# A minibinder against a single-stranded DNA-binding protein

The starting design is a 94-residue minibinder that rests a strand and a helix against a mostly β-stranded surface of its target, a single-stranded DNA-binding protein from Micromonosporaceae. All structures and binding effects described here are computed, and none has been measured.

Target sequence: MSLFTCIVEGRLTASPQTGHTRDGREYVQFPIVHRDRYRDHSGKWVDTRAMFFEVMCWGDLATRARNLTRGDQVLVEAGQLLPYLNDSDMPSLKVQARNLSVSMRFTDAHAGTAVKARRGDIVTTPDGEQYAAHLYPEVTTDPQLLHR

Starting binder: GSVSAEITFDEIDEKKGLLTIILIIEVAGKMFELNIHEEIDKKQYLEEAAQGVKEASDAFLEKSKGKSKKEQVEALKEALDAIMGLHDEVAKKN

Modelled complex:
């Protein structure tokens, strides 16, 4: 990749919305707000003005971004910055995400690697059936279905 | 509209450094602070990057002066595209 990188941090102000292009390509879009704080010369915290960005995600990134919710804090690596006038006729900035990360400044995060079943784990299906998870070797399983 | 850019270069070793551009743009009362960075091979490209940012900023101010909000946003897009694409221009001159 030959473009410079821009990183913005913000908190979702609304849950992600899914859309489609005219060609039928799926995308995920969500708003974030960035508000920074700094210490002045007297040691007091001073808030900066809020800055709002509209984040756009495509492909696999879009699929994963659907799991975000309002209030989640993220870091967005921008591949392209697209200014536009929003519905209120005010300038806004659309950020096309090259990459997206949960910001651990405010919360624990878990990498989405496959959870390997072990002896004693139970998988409960949506139908309520239970299986010994270790008999279903190393496939990605929903951690919410595993009982440890 | 206004544009402020702070451009710095921090050495990593004798051949490489981190170029950082802190770009602050105001358009129709809305303010955007953008942190743009890239590893560049040689400190001498700092001058080329700084000139490119200056040229994009000057063009934005000229094209946006006295214009509608829509025209100002279009000029901003051109400037951001130019700044985000400086990596290719710097690389071509090597």
């Amino acid at each position: 990749m030959s473009l410079f990188t821009c990183i913005v941090e913000g908190r979702l102000t609304a849950s992600p919305q899914t859309g489609h292009t005219r060609d039928g390509r799926e995308y995920v879009q969500f708003p974030i707000v960035h508000r920074d704080r700094y210490r002045d010369h007297s040691g007091k915290w001073v808030d900066t003005r809020a800055m709002f960005f509209e984040v756009m995600c495509w492909g696999d990134l879009a699929t994963r971004a659907r799991n975000l919710t309002r209030g989640d804090q993220v870091l967005v690596e921008a591949g392209q910055l697209l200014p536009y006038l929003n519905d209120s006729d005010m300038p806004s900035l659309k950020v096309q995400a090259r990459n997206l990360s949960v910001s651990m400044r405010f919360t624990d995060a878990h990498a989405g690697t496959a959870v390997k079943a072990r002896r004693g784990d139970i998988v409960t299906t949506p139908d309520g059936e239970q299986y010994a998870a270790h008999l279903y070797p190393e496939v990605t399983t929903d951690p919410q279905l595993l009982h440890r | 509209g206004s544009v402020s850019a702070e451009i710095t270069f921090d050495e990593i070793d004798e051949k490489k450094g981190l170029l950082t551009i802190i770009l602050i743009i105001e358009v129709a009362g809305k303010m955007f602070e953008l942190n743009i960075h890239e590893e560049i091979d040689k400190k001498q490209y700092l001058e080329e990057a700084a000139q490119g940012v200056k040229e994009a900023s000057d063009a934005f101010l000229e094209k946006s002066k006295g214009k509608s909000k829509k025209e100002q946003v279009e000029a901003l897009k051109e400037a951001l595209d130019a700044i985000m694409g400086l990596h290719d221009e710097v690389a071509k001159k090597n």

The binder's strand 3 pairs with the target's first strand, with backbone hydrogen bonds from binder Asn35 to target Ile7 and from binder His37 to target Thr5. Several binder side chains, including Ile36, Glu38 and Leu86, gather around target Phe4. The binder's helix 2 lies across target Leu81, Pro83 and Leu85, while the turn leading into strand 3 meets target Pro91.

Each mutant is made from the best design so far and compared with it. Swaps always refer to binder positions.

## Helix 2 and the target surface around Pro83

The K77Y mutant is thought to leave the binder far less able to bind the target. Binder Lys77 lies against target Pro83, and with tyrosine there the complex has no reliable predicted arrangement. Lysine's flexible carbon chain can bend around a proline ring, so a stiff aromatic group may fit poorly. The starting design stays.

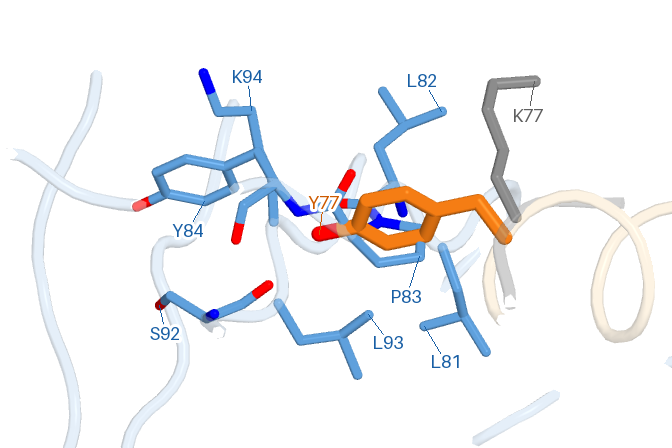
K77Y laid onto the earlier pose near target Leu81, Pro83 and Tyr84, with the old side chain gray, the new one orange and target residues blue. In every panel, a dashed line is a polar contact in that particular model; only those that persist from model to model count as bonds in the text.

With K70L/L80T, predicted binding weakens sharply. Binder Lys70 only grazes target Leu85, whereas binder Leu80 sits against target Leu81 and Pro83. The mutant cannot be placed with confidence. Putting a small, polar threonine on that nonpolar patch is a plausible cause, but the swaps are not tested apart, and both are dropped.

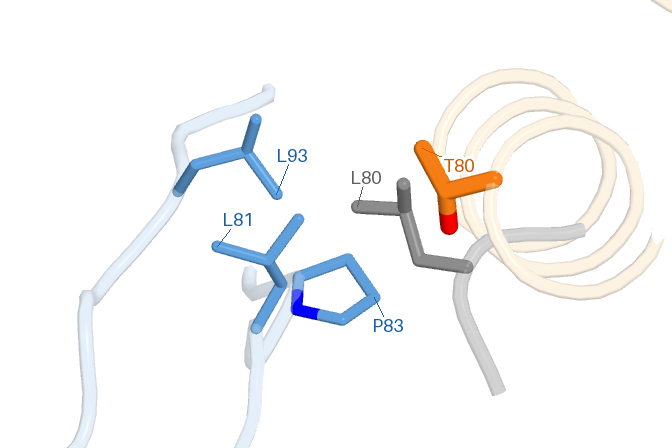
L80T beside target Leu81, Pro83 and Leu93.

Should the binder carry G85I, its affinity is expected to fall steeply. Binder Gly85 has no lasting contact with the target, and the mutant's placement is uncertain, so contacts do not explain the loss. There may be too little room for a branched side chain. Glycine stays.

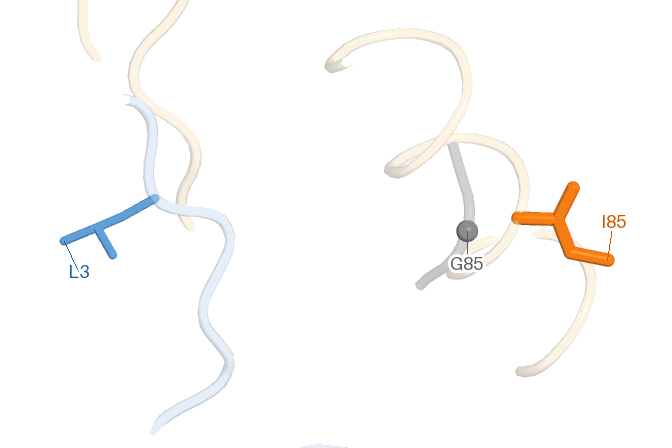
G85I with target Leu3.

## The hairpin and helix around target Pro91

V27I/N35V is predicted to weaken binding. Binder Val27 touches target Pro91, and binder Asn35 pairs its backbone with target Ile7. The mutant gives no dependable picture of either site. Valine can make the same backbone bonds as asparagine, which suggests a side-chain effect at one position or both. Neither swap is kept.

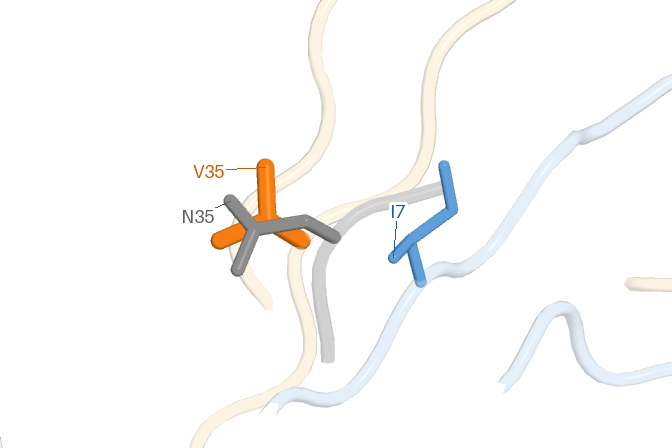
N35V opposite target Ile7.

When V73A is introduced into the best design so far, modelled binding is greatly weakened. Binder Val73, on helix 2, nestles among target Pro83, Tyr84, Leu85 and Pro91, and the alanine mutant finds no convincing seat. Removing two methyl groups probably leaves a gap where nonpolar surfaces had met closely. Valine stays.

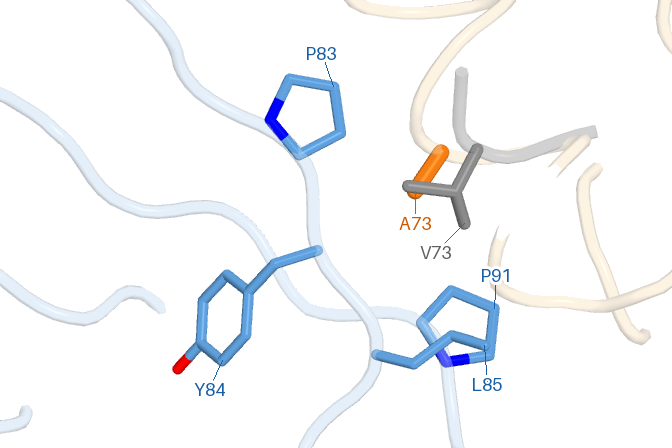
V73A laid onto the earlier pose among target Pro83, Tyr84, Leu85 and Pro91.

For A28D/E33I, the predicted effect on binding is strongly unfavorable. Binder Ala28 rests on target Pro91 and binder Glu33 on target Met51, but where their replacements would sit is unclear. A charged aspartate could be costly beside a nonpolar proline ring, though the isoleucine may also contribute. The pair is discarded.

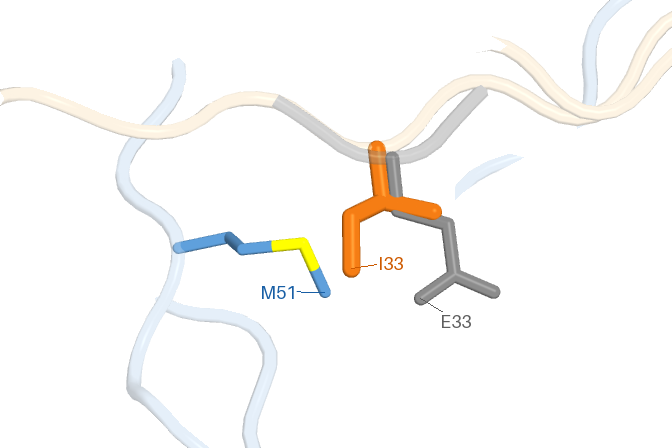
E33I beside target Met51.

The K30I mutant is thought to leave the binder about as able to bind as before. Isoleucine touches target Met90 and Pro91 just as lysine does, suggesting that this contact has little need of a charge. Nearby, binder Phe32 picks up target Phe53 while binder Glu33 lets go of target Met51. The starting design remains the best so far.

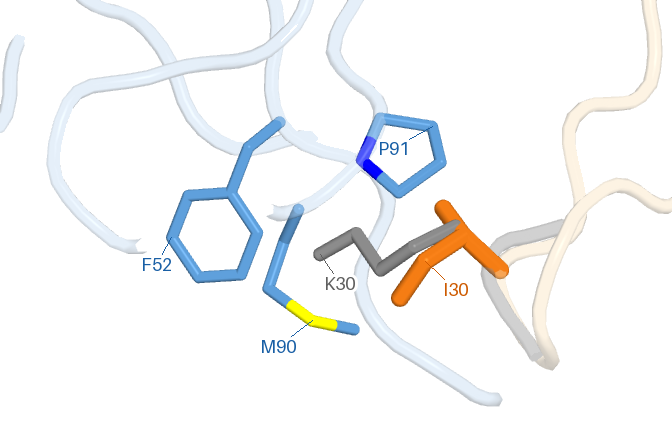
K30I near target Phe52, Met90 and Pro91.

## Along strand 3

I40S is predicted to improve binding greatly. Binder Ile40 has no consistent target partner, and serine only brushes target Met1 and Ser2. The larger changes lie elsewhere: binder Glu26 forms a salt bridge with target Arg49, and binder Met31 and Phe32 reach target Met51 and Phe53, respectively. Meanwhile, binder Leu19 and Ile21 leave target Phe4, and binder Leu34 leaves target Leu93.

Serine's own contacts hardly account for the gain. A small polar residue may let the strand settle more comfortably along the target, with effects well beyond the swap. I40S is carried forward as the best design so far.

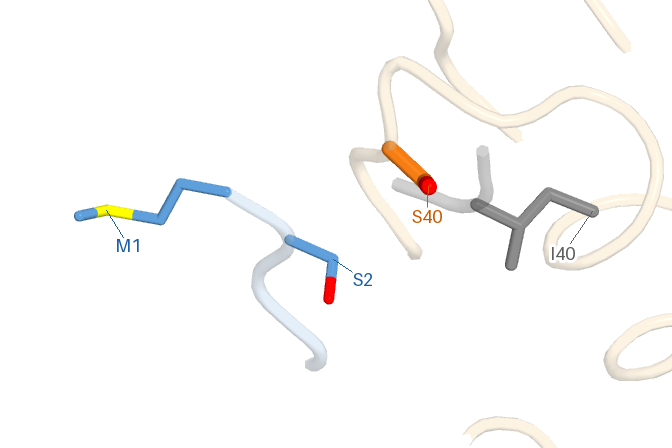
I40S near target Met1 and Ser2.

When K30R is added to the I40S design, computed binding is much weaker. Arginine keeps lysine's contacts with target Met90 and Pro91, yet a backbone hydrogen bond between binder Glu39 and target Leu3 disappears at the strand's other end. The bulkier tip may disturb how the strand lies, even though the charge is unchanged. Lysine stays.

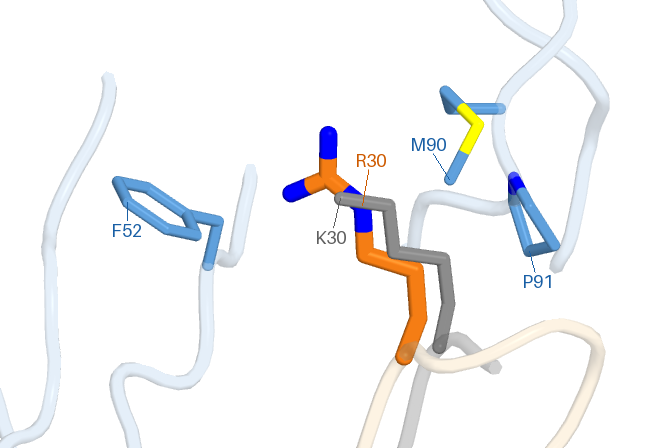
K30R near target Phe52, Met90 and Pro91.

For E33K, the predicted effect on binding is essentially nil. Binder Glu33 touches target Met51 and sits near the like charge of target Asp36. Lysine keeps the first contact and forms a salt bridge with the aspartate. This looks like a gain, but charged groups give up favorable interactions with water when they pair, which may cancel the benefit. The swap is not kept.

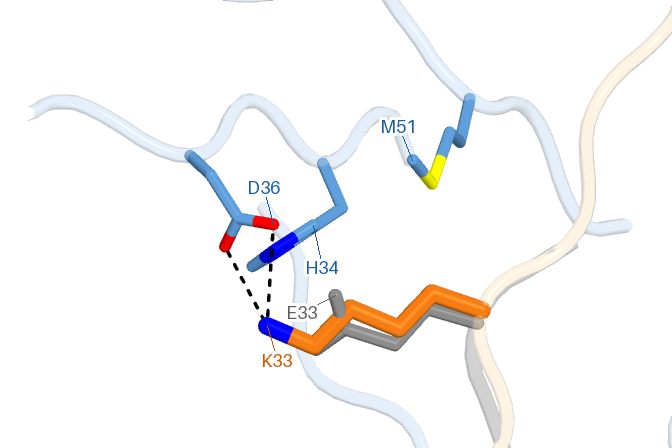
E33K with target His34, Asp36 and Met51.

The F32V mutant is thought to leave the binder much less able to bind. Binder Phe32 spans target Phe53, Pro91, Ser92 and Leu93. Valine retains target Phe53 and Leu93 and adds Cys6, but loses Pro91 and Ser92. Binder Met31 and Glu33 also come away from target Met51, and the former from target Arg49. Valine seems too small to bridge this broad site, and it is dropped.

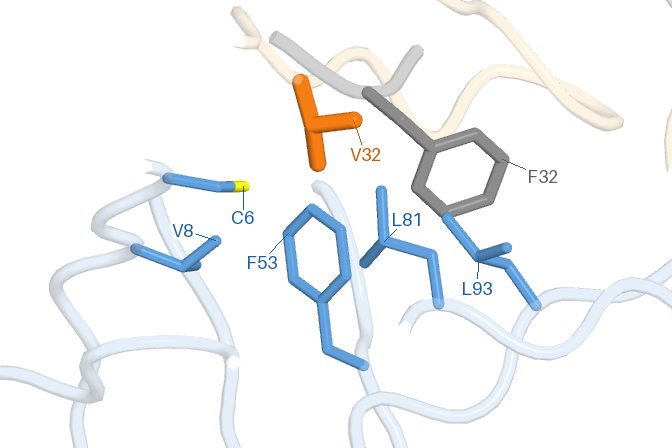
F32V, with the old binder laid onto the new pose, among target Cys6, Phe53 and Leu93.

With M31Q/H37F, modelled binding weakens. Binder Met31 touches target Arg49 and Met51, while glutamine reaches only the latter. Binder Phe37 keeps histidine's backbone bond to target Thr5 and adds packing against target Thr5 and Ile7. Added contact therefore need not mean a better design, although either swap could be responsible here. Neither goes forward.

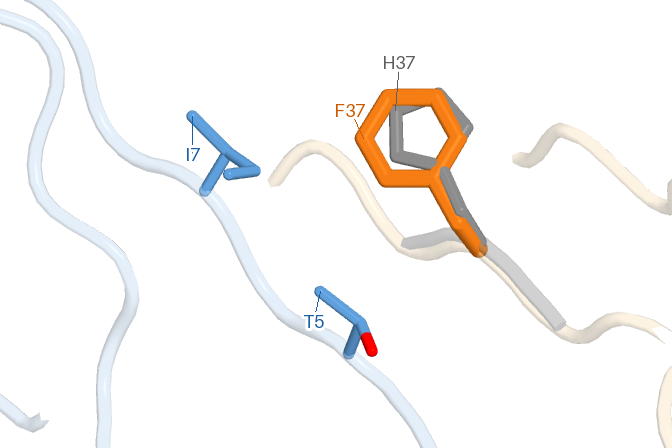
H37F beside target Thr5 and Ile7.

Should the binder carry F32W/E38A, its affinity is expected to rise. Binder Trp32 covers target Phe53, Pro91, Ser92 and Leu93 as phenylalanine does, and adds a hydrogen bond to the backbone of target Phe52. Binder Ala38 keeps glutamate's contact with target Phe4. Elsewhere, binder Ser40 gains a hydrogen bond to target Ser2, and the binder's helix 1 joins in, with Tyr45 against target Ser2 and Ala49 against target Phe4.

Tryptophan offers both a broad ring and a hydrogen-bond donor, while alanine removes a charge beside a nonpolar ring and may let helix 1 approach. Either could explain the gain. Both join I40S in the best design so far.

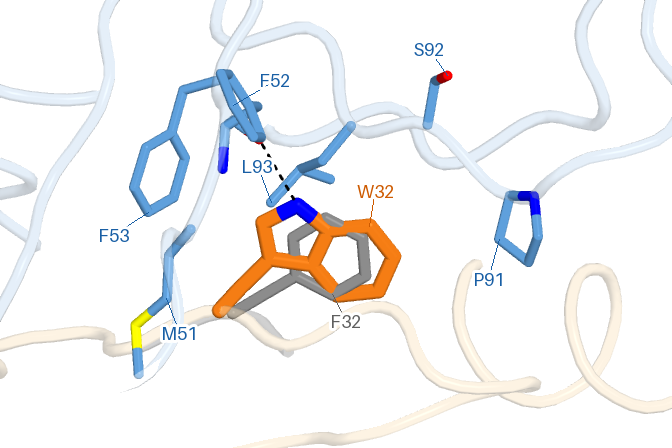
F32W among target Phe52, Phe53, Pro91, Ser92 and Leu93.

## The paired strands and the adjoining turn

N35I is predicted to have little effect on binding. Binder Asn35 lies against target Ile7, pairs with its backbone and makes a further hydrogen bond to that backbone. Isoleucine keeps the packing and pairing but loses the extra bond, and binder Ile36 loses touch with target Cys6. Isoleucine's preference for strands may compensate. Asparagine is retained.

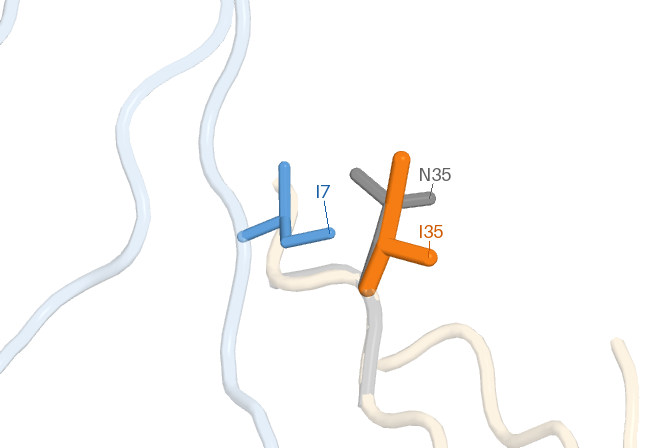
N35I opposite target Ile7.

When G29Q/H37W is introduced into the best design so far, predicted binding is severely weakened. Both original residues bond through their backbones, binder Gly29 to target Arg49 and binder His37 to target Thr5. No trustworthy arrangement emerges for the mutant. The turn may need glycine's flexibility, or tryptophan may crowd the paired strands. Both swaps are dropped.

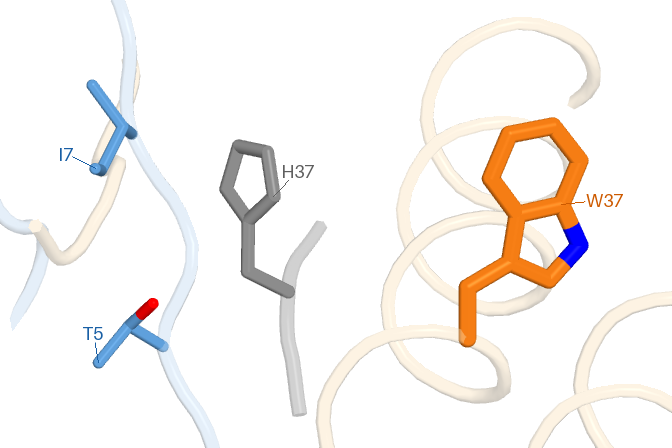
H37W laid onto the earlier pose beside target Thr5 and Ile7.

For W32V, the computed effect on binding is unfavorable. Valine touches target Val8 and Phe53, giving up tryptophan's hydrogen bond and its reach to target Pro91, Ser92 and Leu93. The binder shifts, bringing its Val3 to target Pro91 and its Val27 to target Ser92 and Leu93. Binder Glu26, Ala28 and Lys30 lose target Arg49, Pro91 and Met90, respectively. Other residues thus cover the vacated surface, apparently without making up for the ring. Tryptophan stays.

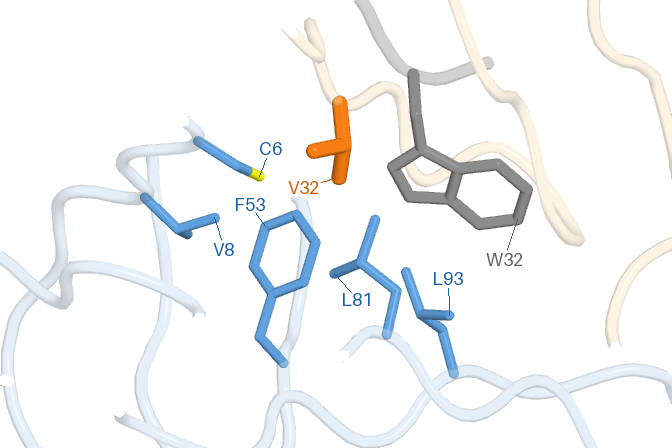
W32V, with the old binder laid onto the new pose, near target Val8, Phe53 and Leu93.

The K30Q mutant is thought to bind about as well as the best design so far. Glutamine preserves lysine's contacts with target Met90 and Pro91. Together with the isoleucine and arginine mutants, this suggests that fit matters more than charge here. The swap is not adopted.

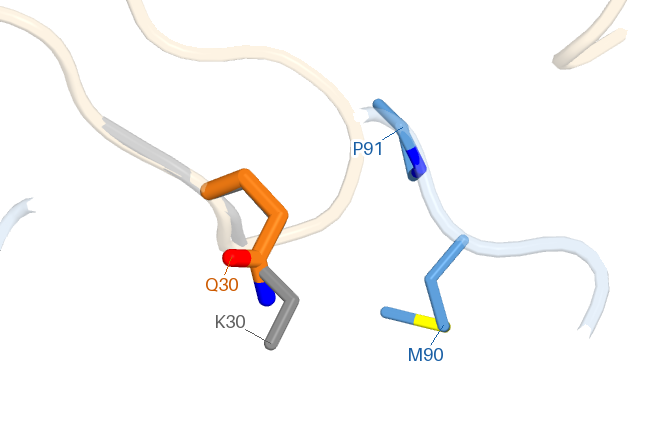
K30Q beside target Met90 and Pro91.

With N35F/H37M, predicted binding falls sharply. Binder Asn35 and His37 pair with target Ile7 and Thr5, and the mutant's position is too uncertain to show whether that pairing survives. The new side chains would share one face of the strand and might crowd it. Since isoleucine is tolerated at binder position 35, losing asparagine is unlikely to be the whole cause. Neither swap is kept.

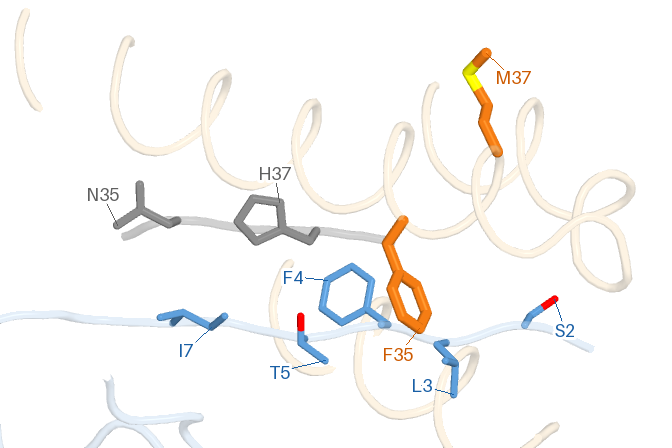
N35F/H37M laid onto the earlier pose along target Phe4, Thr5 and Ile7.

## The whole interface

The best design overall carries F32W/E38A/I40S. It is predicted to bind far better than the start, and its interface is modelled with confidence.

Final binder: GSVSAEITFDEIDEKKGLLTIILIIEVAGKMWELNIHAESDKKQYLEEAAQGVKEASDAFLEKSKGKSKKEQVEALKEALDAIMGLHDEVAKKN

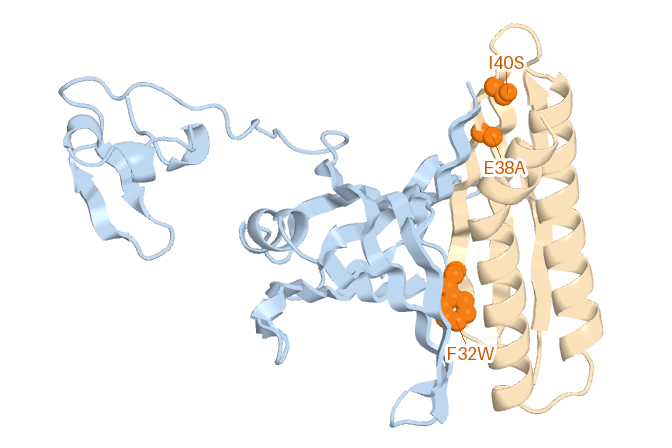
The final complex, with the target pale blue, the binder pale orange and the side chains changed by F32W/E38A/I40S as orange spheres.

The predictions favor a binder whose strand 3 pairs its backbone with target Leu3, Thr5 and Ile7 and presents a large aromatic side chain at position 32, spanning target Phe53, Pro91, Ser92 and Leu93. Near the target's N terminus they favor a small polar serine at binder position 40. Alanine at binder position 38, beside target Phe4, is supported as part of a pair with Trp32. On the binder's helix 2, they favor keeping nonpolar Val73 and flexible Lys77 against target Pro83, probably along with Leu80, and leaving Gly85 alone.

The binder has some freedom, without predicted gain, at position 30 (lysine, isoleucine or glutamine), position 33 (glutamate or lysine) and position 35 (asparagine or isoleucine). The predictions argue against shrinking binder positions 32 or 73, and against arginine at 30, tyrosine at 77 or isoleucine at 85. They also suggest caution with the binder's Val27, Ala28, Gly29 and His37, although that evidence comes entirely from paired swaps.